A helical minibinder against bacterial ribosomal protein uS5

The starting design was a 65-residue minibinder that laid its second and third helices against uS5, a protein of the bacterial small ribosomal subunit. All structures and outcomes described here were computed with a structural model and remain predictions, untested by experiment.

Target sequence: MENSKRKFKKFKKSKREKPEFEQKLLDLARVTRVVKGGRRFSFRATMVIGDKKGRVGVGVGKGTDVSNAIGKAVNDAKKEMIDIEIKDGTIPYDVRIKRGSAKVMLKPAKKGRGIVAGGAVRAVVDLAGINDIVSKSLGTANKLNVARATVEALKEFRK

Starting binder sequence: DELSEEDRRIMREFMEMFMELARKNGGKATMKSFKKVMKAAEEEMGGNPQFMIELANMMFKLLDQ

In silico complex, binder last:
């Protein structure tokens, strides 16, 4: 009888149904190399990860197949994650950043405005858990550079 | 947009494969199944990065639930 109760403790440690971080593949590039014996492919993946509770990271990875590149990009993103304070679904004040050729401006927005942003900025702020924000992305259209500039801008709001 | 109607039909077939694998796994999508579907799609559509991006992100939505 007592041993049957110990089996019920096992159920309290049931599997998590939700991963720690949500993920988005922002960009994927294929590099073809001609080698002796044929063609070889290499893939470069750009990933955004976040918990929608203030934590967000951007990473890049290269691999022999797409899944390998994605995995490396996720591990890279985890190394430089930031944790920001979000107030009422938005940021507390305007921020501008220039990183290389990327120029990103982020502005707070009222509840209900939503995310007014291009693809790379949208991915970062969404996975960070920002619900209302307006942005402009000027200069380069390079998705990795814009994503990294967005993370840099959000560093102003780190906990 | 790089995806034709034929590409979108093929993408739906890979998504059905992913969902069937989840059904066989007690209704839960897994990274193991994600990798299997991505590998199969890469062999057929790996020359089309937009296809691979959209498929991956569709599957991530199920994994993130």
């Amino acid at each position: 009888m007592e041993n049957s109760k110990r089996k019920f403790k096992k159920f309290k440690k049931s599997k998590r149904e939700k991963p720690e971080f949500e993920q988005k593949l922002l960009d994927l590039a294929r590099v073809t190399r001609v080698v002796k014996g044929g063609r070889r492919f290499s893939f470069r993946a750009t990933m955004v990860i976040g918990d929608k509770k203030g934590r967000v990271g951007v990473g890049v990875g290269k691999g022999t197949d797409v899944s390998n590149a994605i995995g490396k990009a996720v591990n890279d993103a985890k190394k430089e994650m930031i944790d920001i304070e979000i107030k009422d679904g938005t940021i507390p004040y305007d921020v501008r950043i220039k990183r290389g050729s990327a120029k990103v401006m982020l502005k707070p927005a009222k509840k209900g405005r939503g995310i007014v942003a291009g693809g790379a900025v949208r991915a970062v702020v969404d996975l960070a858990g920002i619900n209302d924000i307006v942005s402009k992305s000027l200069g380069t259209a390079n998705k990795l550079n814009v994503a990294r500039a967005t993370v840099e801008a959000l560093k102003e709001f780190r906990k | 947009d790089e995806l034709s109607e034929e590409d979108r039909r093929i993408m739906r077939e890979f998504m059905e494969m992913f969902m069937e694998l989840a059904r066989k796994n007690g209704g839960k999508a897994t990274m193991k199944s994600f990798k299997k579907v991505m590998k199969a799609a890469e062999e057929e559509m790996g020359g089309n990065p937009q296809f691979m991006i959209e498929l991956a992100n569709m599957m991530f939505k199920l994994l993130d639930q």

From the binder's second helix, Phe34 rested on target Ile70 and Met38 on target Val66, while Glu42 hydrogen-bonded to the Val66 backbone. From the third helix, Met52, Ile53, Asn57, Phe60 and Asp64 lined the target strand spanning Glu22 to Leu28. Each variant was made from the best design so far, called the working design, and compared with it. All mutations were in the binder.

The first variant was N57F/L63V. Asn57 had lain against target Leu25 and hydrogen-bonded to its backbone, while Leu63 grazed target Pro19. Predicted affinity fell sharply, and the binder could not be placed reliably. Phenylalanine cannot form the amide's hydrogen bond, a plausible cause, although L63V may have contributed.

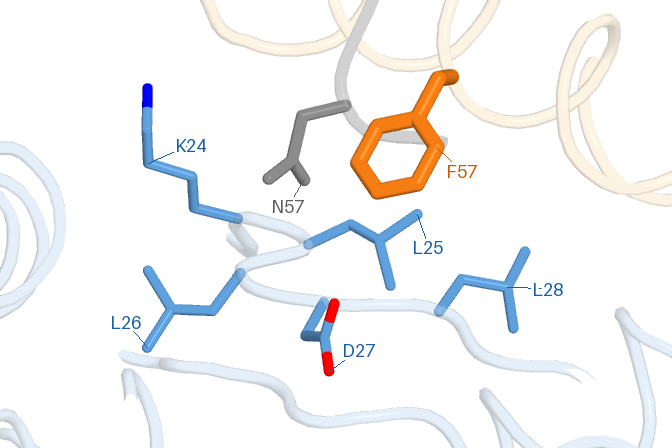
N57F beside target residues Lys24 to Leu28, with the old side chain gray, the new one orange and the target residues blue. Throughout, dashed lines are the polar contacts of just the one model drawn; only those that persist from model to model count as bonds in the text.

G46W/I53L altered a loop glycine whose backbone bonded to target Arg30, and an isoleucine seated on target Leu25, Asp27 and Leu28. Predicted affinity fell. Trp46 kept the backbone bond and reached target Phe41, and binder Asn57 gained target Lys24, but neither Leu53 nor binder Met52 held target Leu28. The added contacts apparently did not repay looser packing around that leucine.

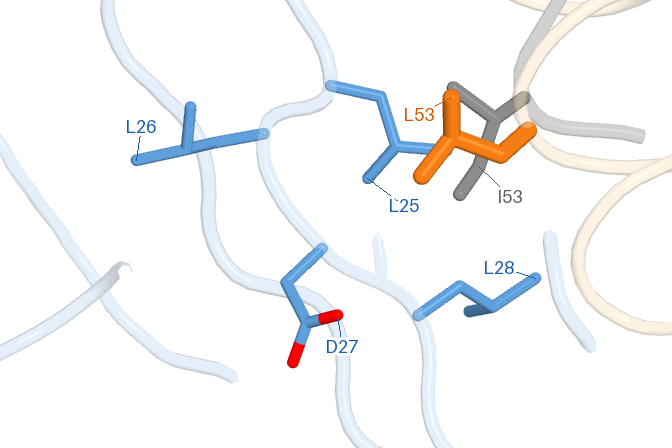
I53L with target Leu25, Leu26, Asp27 and Leu28.

In F34I/M52W, the replaced residues were Phe34, on target Ile70, and Met52, against target Leu28 and Val66. The result was a large fall in predicted affinity, with no dependable binding arrangement. A rigid indole may not fit where flexible methionine did, or isoleucine may have covered Ile70 poorly.

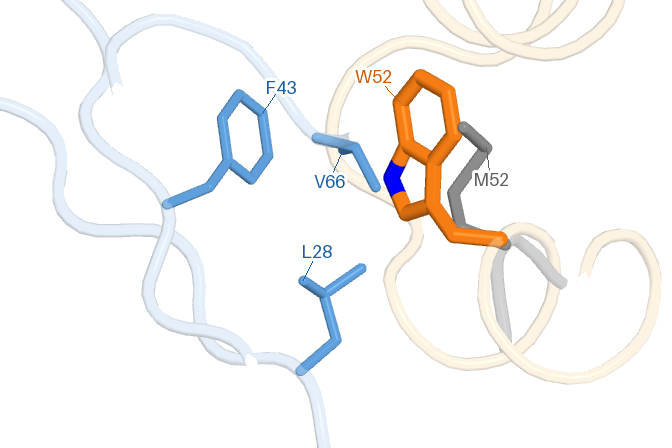
M52W overlaid on the earlier pose, with target Leu28, Phe43 and Val66.

S33G/K35R changed two residues of the second helix: Ser33 had no stable target contact, and Lys35 only brushed target Ser67. Predicted affinity rose, and the variant became the working design. Gly33 stayed out of the interface, whereas Arg35 settled against Ser67. Arginine's longer reach and broad guanidinium group could explain the gain, though neither mutation was tested alone.

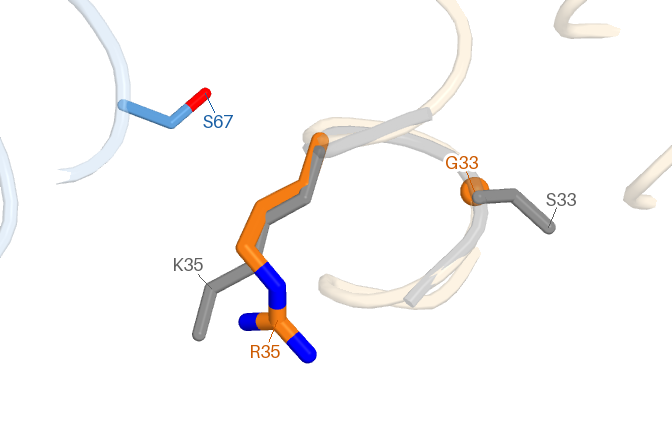
K35R and S33G, shown with target Ser67.

M38V/P49Y replaced the methionine covering target Val66 and a proline lightly touching target Leu28. Predicted affinity dropped steeply, and no trustworthy pose emerged. Valine is shorter than methionine and less suited to a helix, while tyrosine may have crowded Leu28.

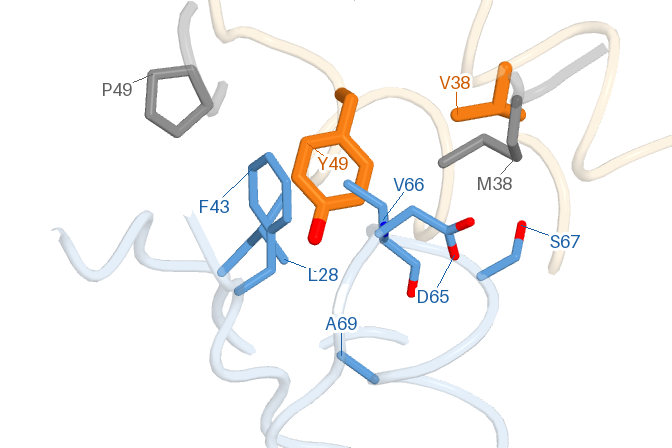
M38V and P49Y overlaid on the earlier pose, with target residues including Leu28, Phe43 and Val66.

A22M/F60L combined a change at Ala22, off the interface in the first helix, with one at Phe60, which then touched target Gln23 and Met47. Predicted affinity fell far below that of the working design. The binder took a different pose, with Leu60 on target Leu25 and Met22 making no lasting target contact. The larger residue at 22 may have disturbed the binder's own helix packing, perhaps compounded by loss of the ring at 60.

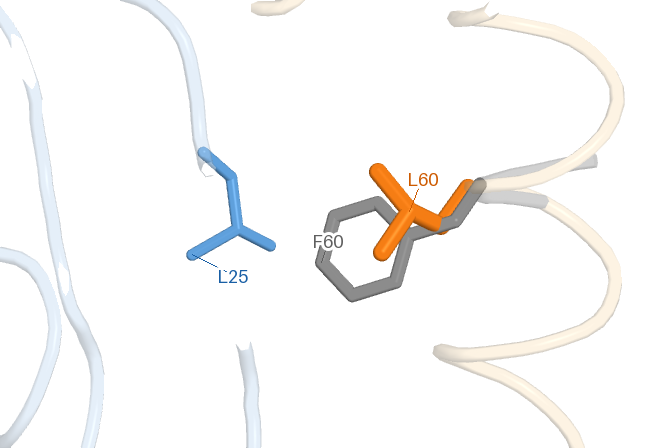
F60L near target Leu25, with the old binder overlaid on the variant's pose.

N57D/F60L paired the same replacement of Phe60 with a change to the asparagine bonded to the backbone of target Leu25. Again the fall in predicted affinity was large, this time without a credible complex. Aspartate resembles asparagine in shape, but its charged side chain cannot donate a hydrogen bond, which may have made it a poor partner for the strand.

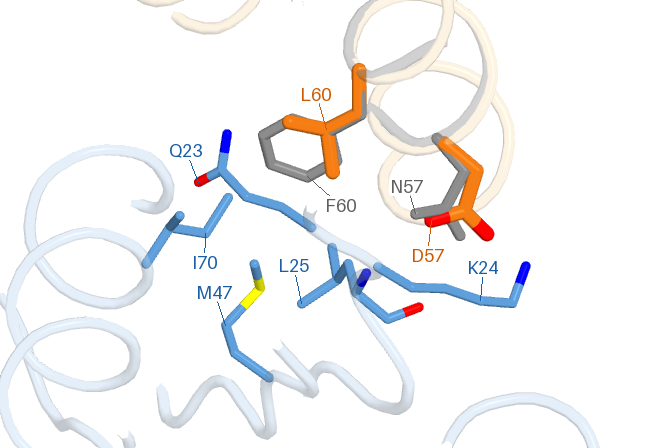
F60L and N57D overlaid on the earlier pose, with target Gln23, Lys24, Leu25, Met47 and Ile70.

P49S/D64S acted at both ends of the third helix. Pro49 had skimmed target Leu28, and Asp64 had bonded to the backbone of target Gln23 while lying against the similarly charged Glu22. Predicted affinity rose, and both mutations joined S33G/K35R in the working design. Ser49 formed a hydrogen bond to the Leu28 backbone, and Ser64 stayed against Glu22, without the repulsion or the Gln23 bond. The new bond, the removed charge or both probably helped, even though binder Glu42 again sat near the acidic target Asp65.

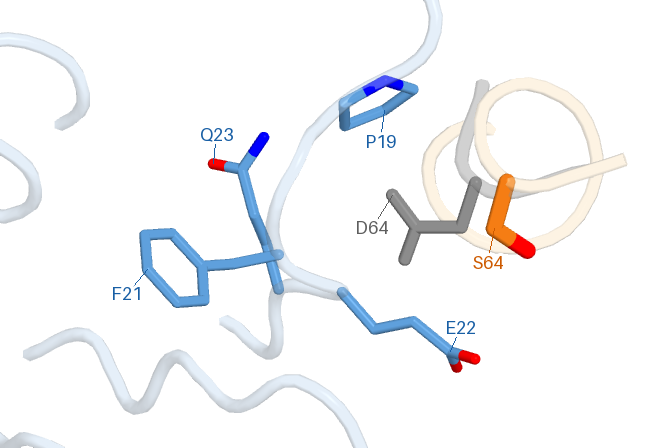
D64S with target Pro19, Phe21, Glu22 and Gln23.

A29P/F60L changed a loop alanine outside the interface together with Phe60, now touching target Gln23, Met47 and Ile70. Predicted affinity held about level, and the working design was retained. Pro29 made no stable target contact, and Leu60 kept only Gln23. The contacts do not explain this tolerance, but it suggests that the ring was dispensable in this setting, and that the earlier F60L losses owed something to the partner mutations or the older background.

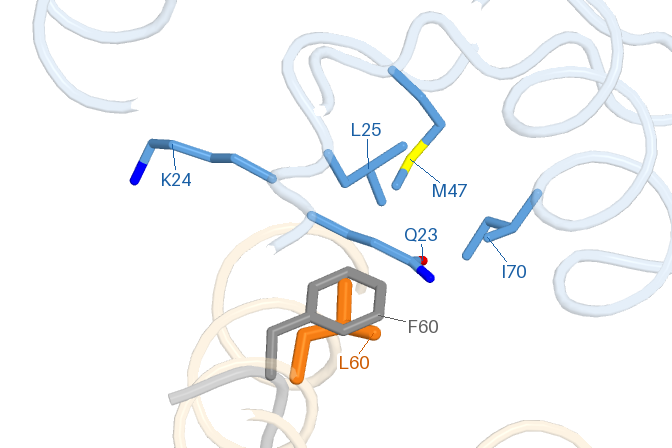
F60L with target Gln23, Lys24, Leu25, Met47 and Ile70.

In A40E/E42V, Ala40 had been clear of the target, whereas Glu42 had lain against target Phe43, Asp65 and Val66 and bonded to the Val66 backbone. Predicted affinity fell heavily. Val42 kept only the packing with Val66, and Glu40 found no steady target partner. Glutamate's reach and hydrogen bond seem to have been worth more than relief from the charge of Asp65, although A40E may have carried its own cost.

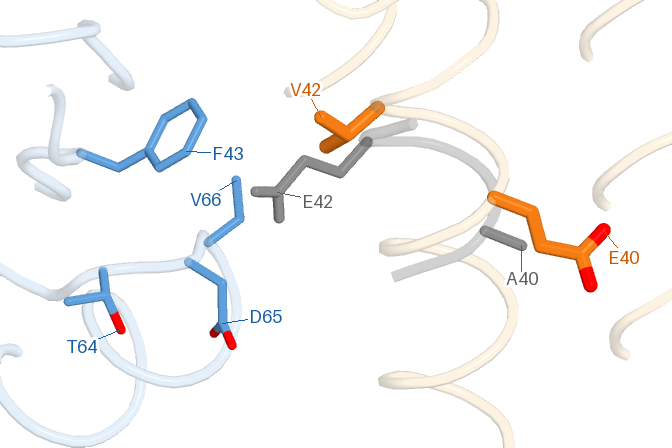
E42V and A40E with target Phe43, Thr64, Asp65 and Val66.

F34L/I53W shrank the residue on target Ile70 and enlarged the one on target Leu25, Asp27 and Leu28. A steep decline in predicted affinity followed. The binder sat differently, with Trp53 against target Leu28, Ala29, Arg30 and Phe43, and Leu34 scarcely reaching Ile70. Tryptophan was probably too bulky for the original site, and the smaller residue at 34 may have eased the displacement.

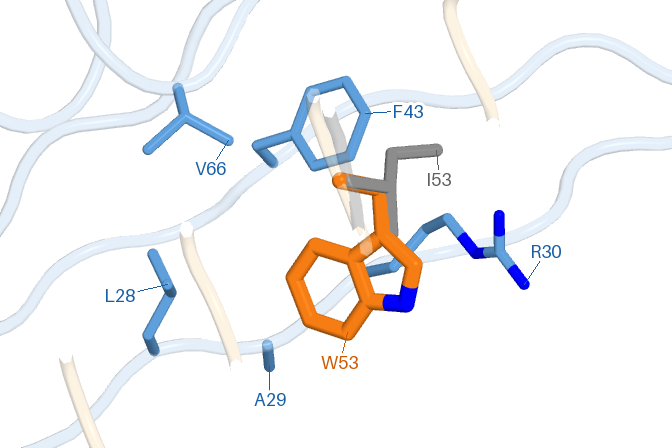
I53W with target Leu28, Ala29, Arg30, Phe43 and Val66, the old binder overlaid on the variant's pose.

E44I/F60K replaced Glu44, which had no regular target partner, and the ring lying on target Gln23, Met47 and Ile70. Predicted affinity fell greatly, and the binder's position became uncertain. A charged amine would be costly to bury beside methionine and isoleucine, though an effect of E44I cannot be excluded.

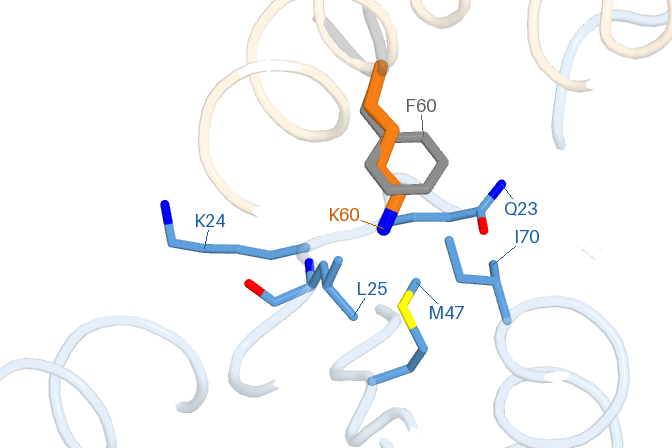
F60K overlaid on the earlier pose, with target residues including Gln23, Met47 and Ile70.

R35L/E42L put leucine in place of both the arginine on target Ser67 and the glutamate bonded to target Val66. This lowered predicted affinity by a wide margin and left no reliable pose. Leucine side chains cannot hydrogen-bond, so they probably matched the serine hydroxyl and exposed backbone poorly.

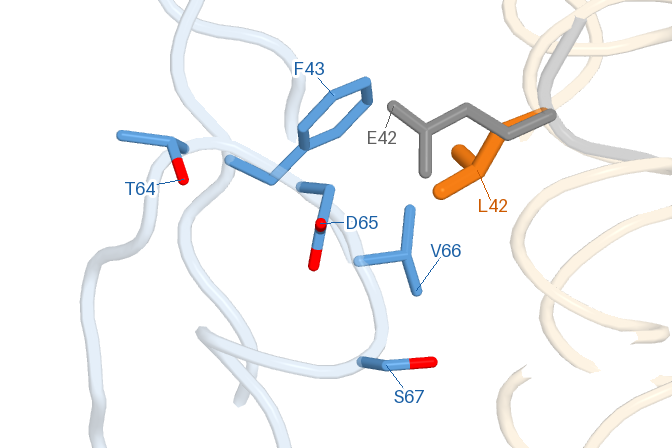
E42L overlaid on the earlier pose, with target Phe43 and Thr64 to Ser67.

F60M/L63F exchanged the ring on target Gln23, Met47 and Ile70 for methionine, and enlarged the leucine that grazed target Pro19. Predicted affinity was much lower. The pose shifted, leaving Met60 on target Leu25 and Phe63 just reaching target Lys24. Binder Glu13 and Glu44 formed salt bridges with target Arg6, and binder Met17 met target Phe8, but these contacts apparently could not replace the original seating.

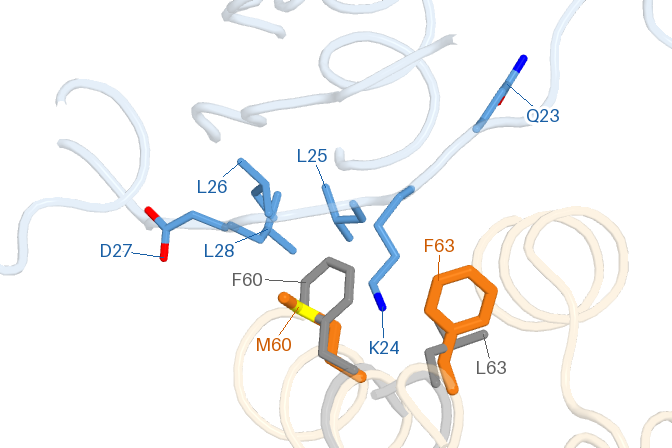
F60M and L63F with target Gln23 to Leu28, the old binder overlaid on the variant's pose.

R35Q/F60I altered the same ring along with the arginine against target Ser67. Predicted affinity fell sharply. In a shifted pose, Gln35 hydrogen-bonded to target Asp65 and Ile60 touched only target Gln23. Binder Phe34 and Ser64 gained target Ser67 and Pro19, respectively, but binder Glu42 lost its contact with Asp65 and its bond to target Val66. Part of the cost may therefore have arisen at a residue that was not mutated.

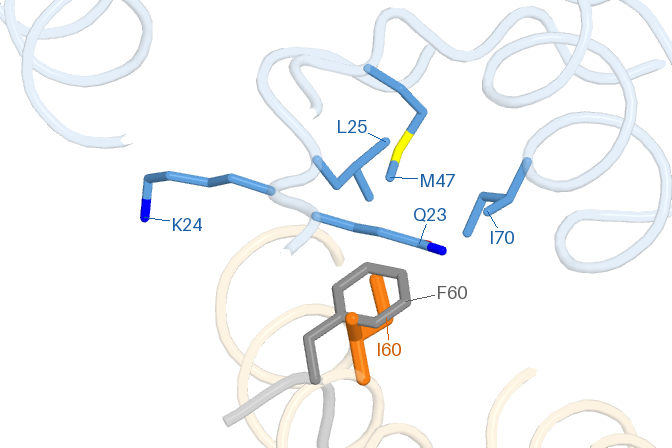
F60I with target Gln23, Lys24, Leu25, Met47 and Ile70.

E42D/A56D shortened the glutamate bonded to target Val66 and added charge where alanine had brushed target Leu25. The loss of predicted affinity was large, and the complex could not be modelled with confidence. Asp42 may have been too short to reach the backbone, while Asp56 would have faced a hydrophobic side chain.

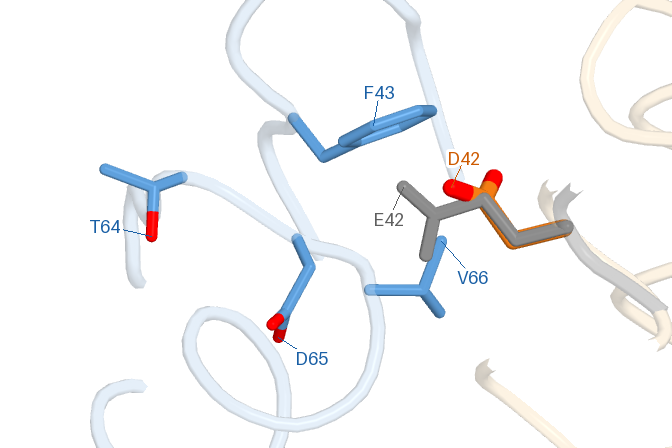
E42D overlaid on the earlier pose, with target Phe43, Thr64, Asp65 and Val66.

In K39M/N57Y, Lys39 had made marginal contact with target Asp65, and Asn57 had lain along target Lys24 and Leu25, bonding to the latter's backbone. Predicted affinity dropped steeply, with no well-defined pose. As with phenylalanine, a ring at 57 probably could not reproduce the amide's fit, and removing a positive charge near Asp65 may have added to the loss.

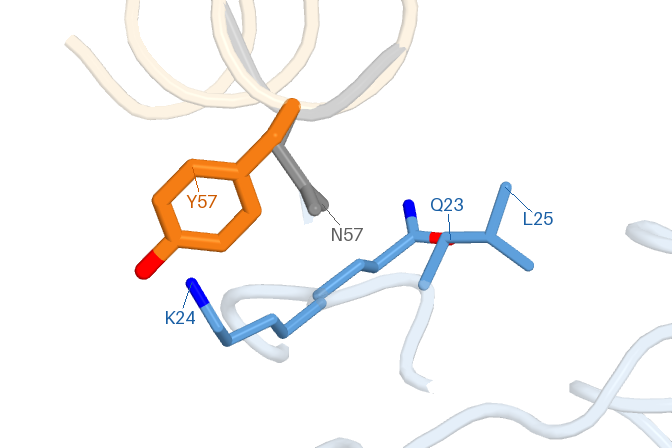
N57Y overlaid on the earlier pose, with target Gln23, Lys24 and Leu25.

I53S/S64M changed the isoleucine on target Leu25, Asp27 and Leu28 and the serine beside target Glu22. Predicted affinity fell a long way. Ser53 retained only Leu25, while Met64 spread over target Pro19, Phe21 and Glu22, and binder Leu63 closed onto Pro19. Extra packing at the rim seemingly did not offset lost hydrophobic cover at the centre.

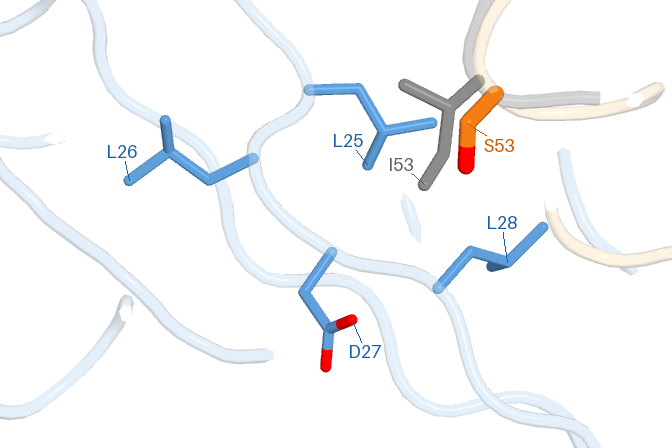
I53S with target Leu25, Leu26, Asp27 and Leu28.

The best design overall carried S33G/K35R/P49S/D64S. Its predicted affinity was far above that of the starting design, and its interface was modelled with confidence.

Final binder sequence: DELSEEDRRIMREFMEMFMELARKNGGKATMKGFRKVMKAAEEEMGGNSQFMIELANMMFKLLSQ

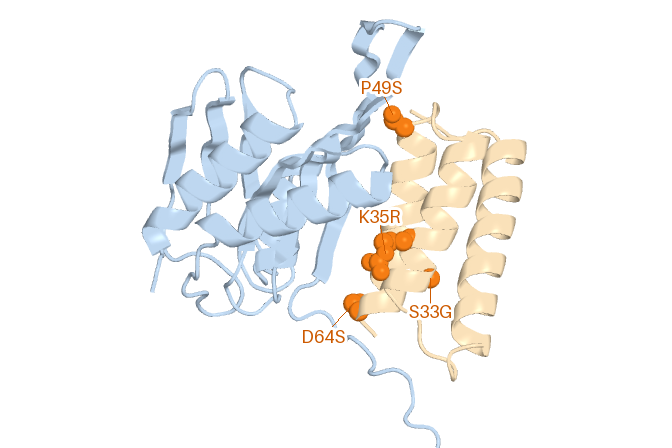
The final complex, with the target pale blue, the binder pale orange and the side chains that differ from the start as orange spheres.

Because mutations came in pairs, the preferences of single positions are inferences. The predictions favor a binder that covers the target's hydrophobic surface with closely fitting side chains: Phe34 on Ile70, Met38 on Val66, Met52 on Leu28, and Ile53 across Leu25 and Leu28. Binder Phe60 extends this cover to target Met47, with leucine tolerated there in one setting. They also favor polar side chains of suitable length to bond with the target backbone, namely Glu42 to Val66, Asn57 to Leu25 and Ser49 to Leu28. At the edges, they favor arginine at 35 against target Ser67 and a small neutral residue at 64 beside target Glu22. They disfavor bulky rings at binder positions 49, 52, 53 and 57, smaller residues at 34, 38 and 53, charge at 56, 57 or 60, and shortening Glu42 or making it hydrophobic. New peripheral contacts were not predicted to make up for disturbing the centre of the interface.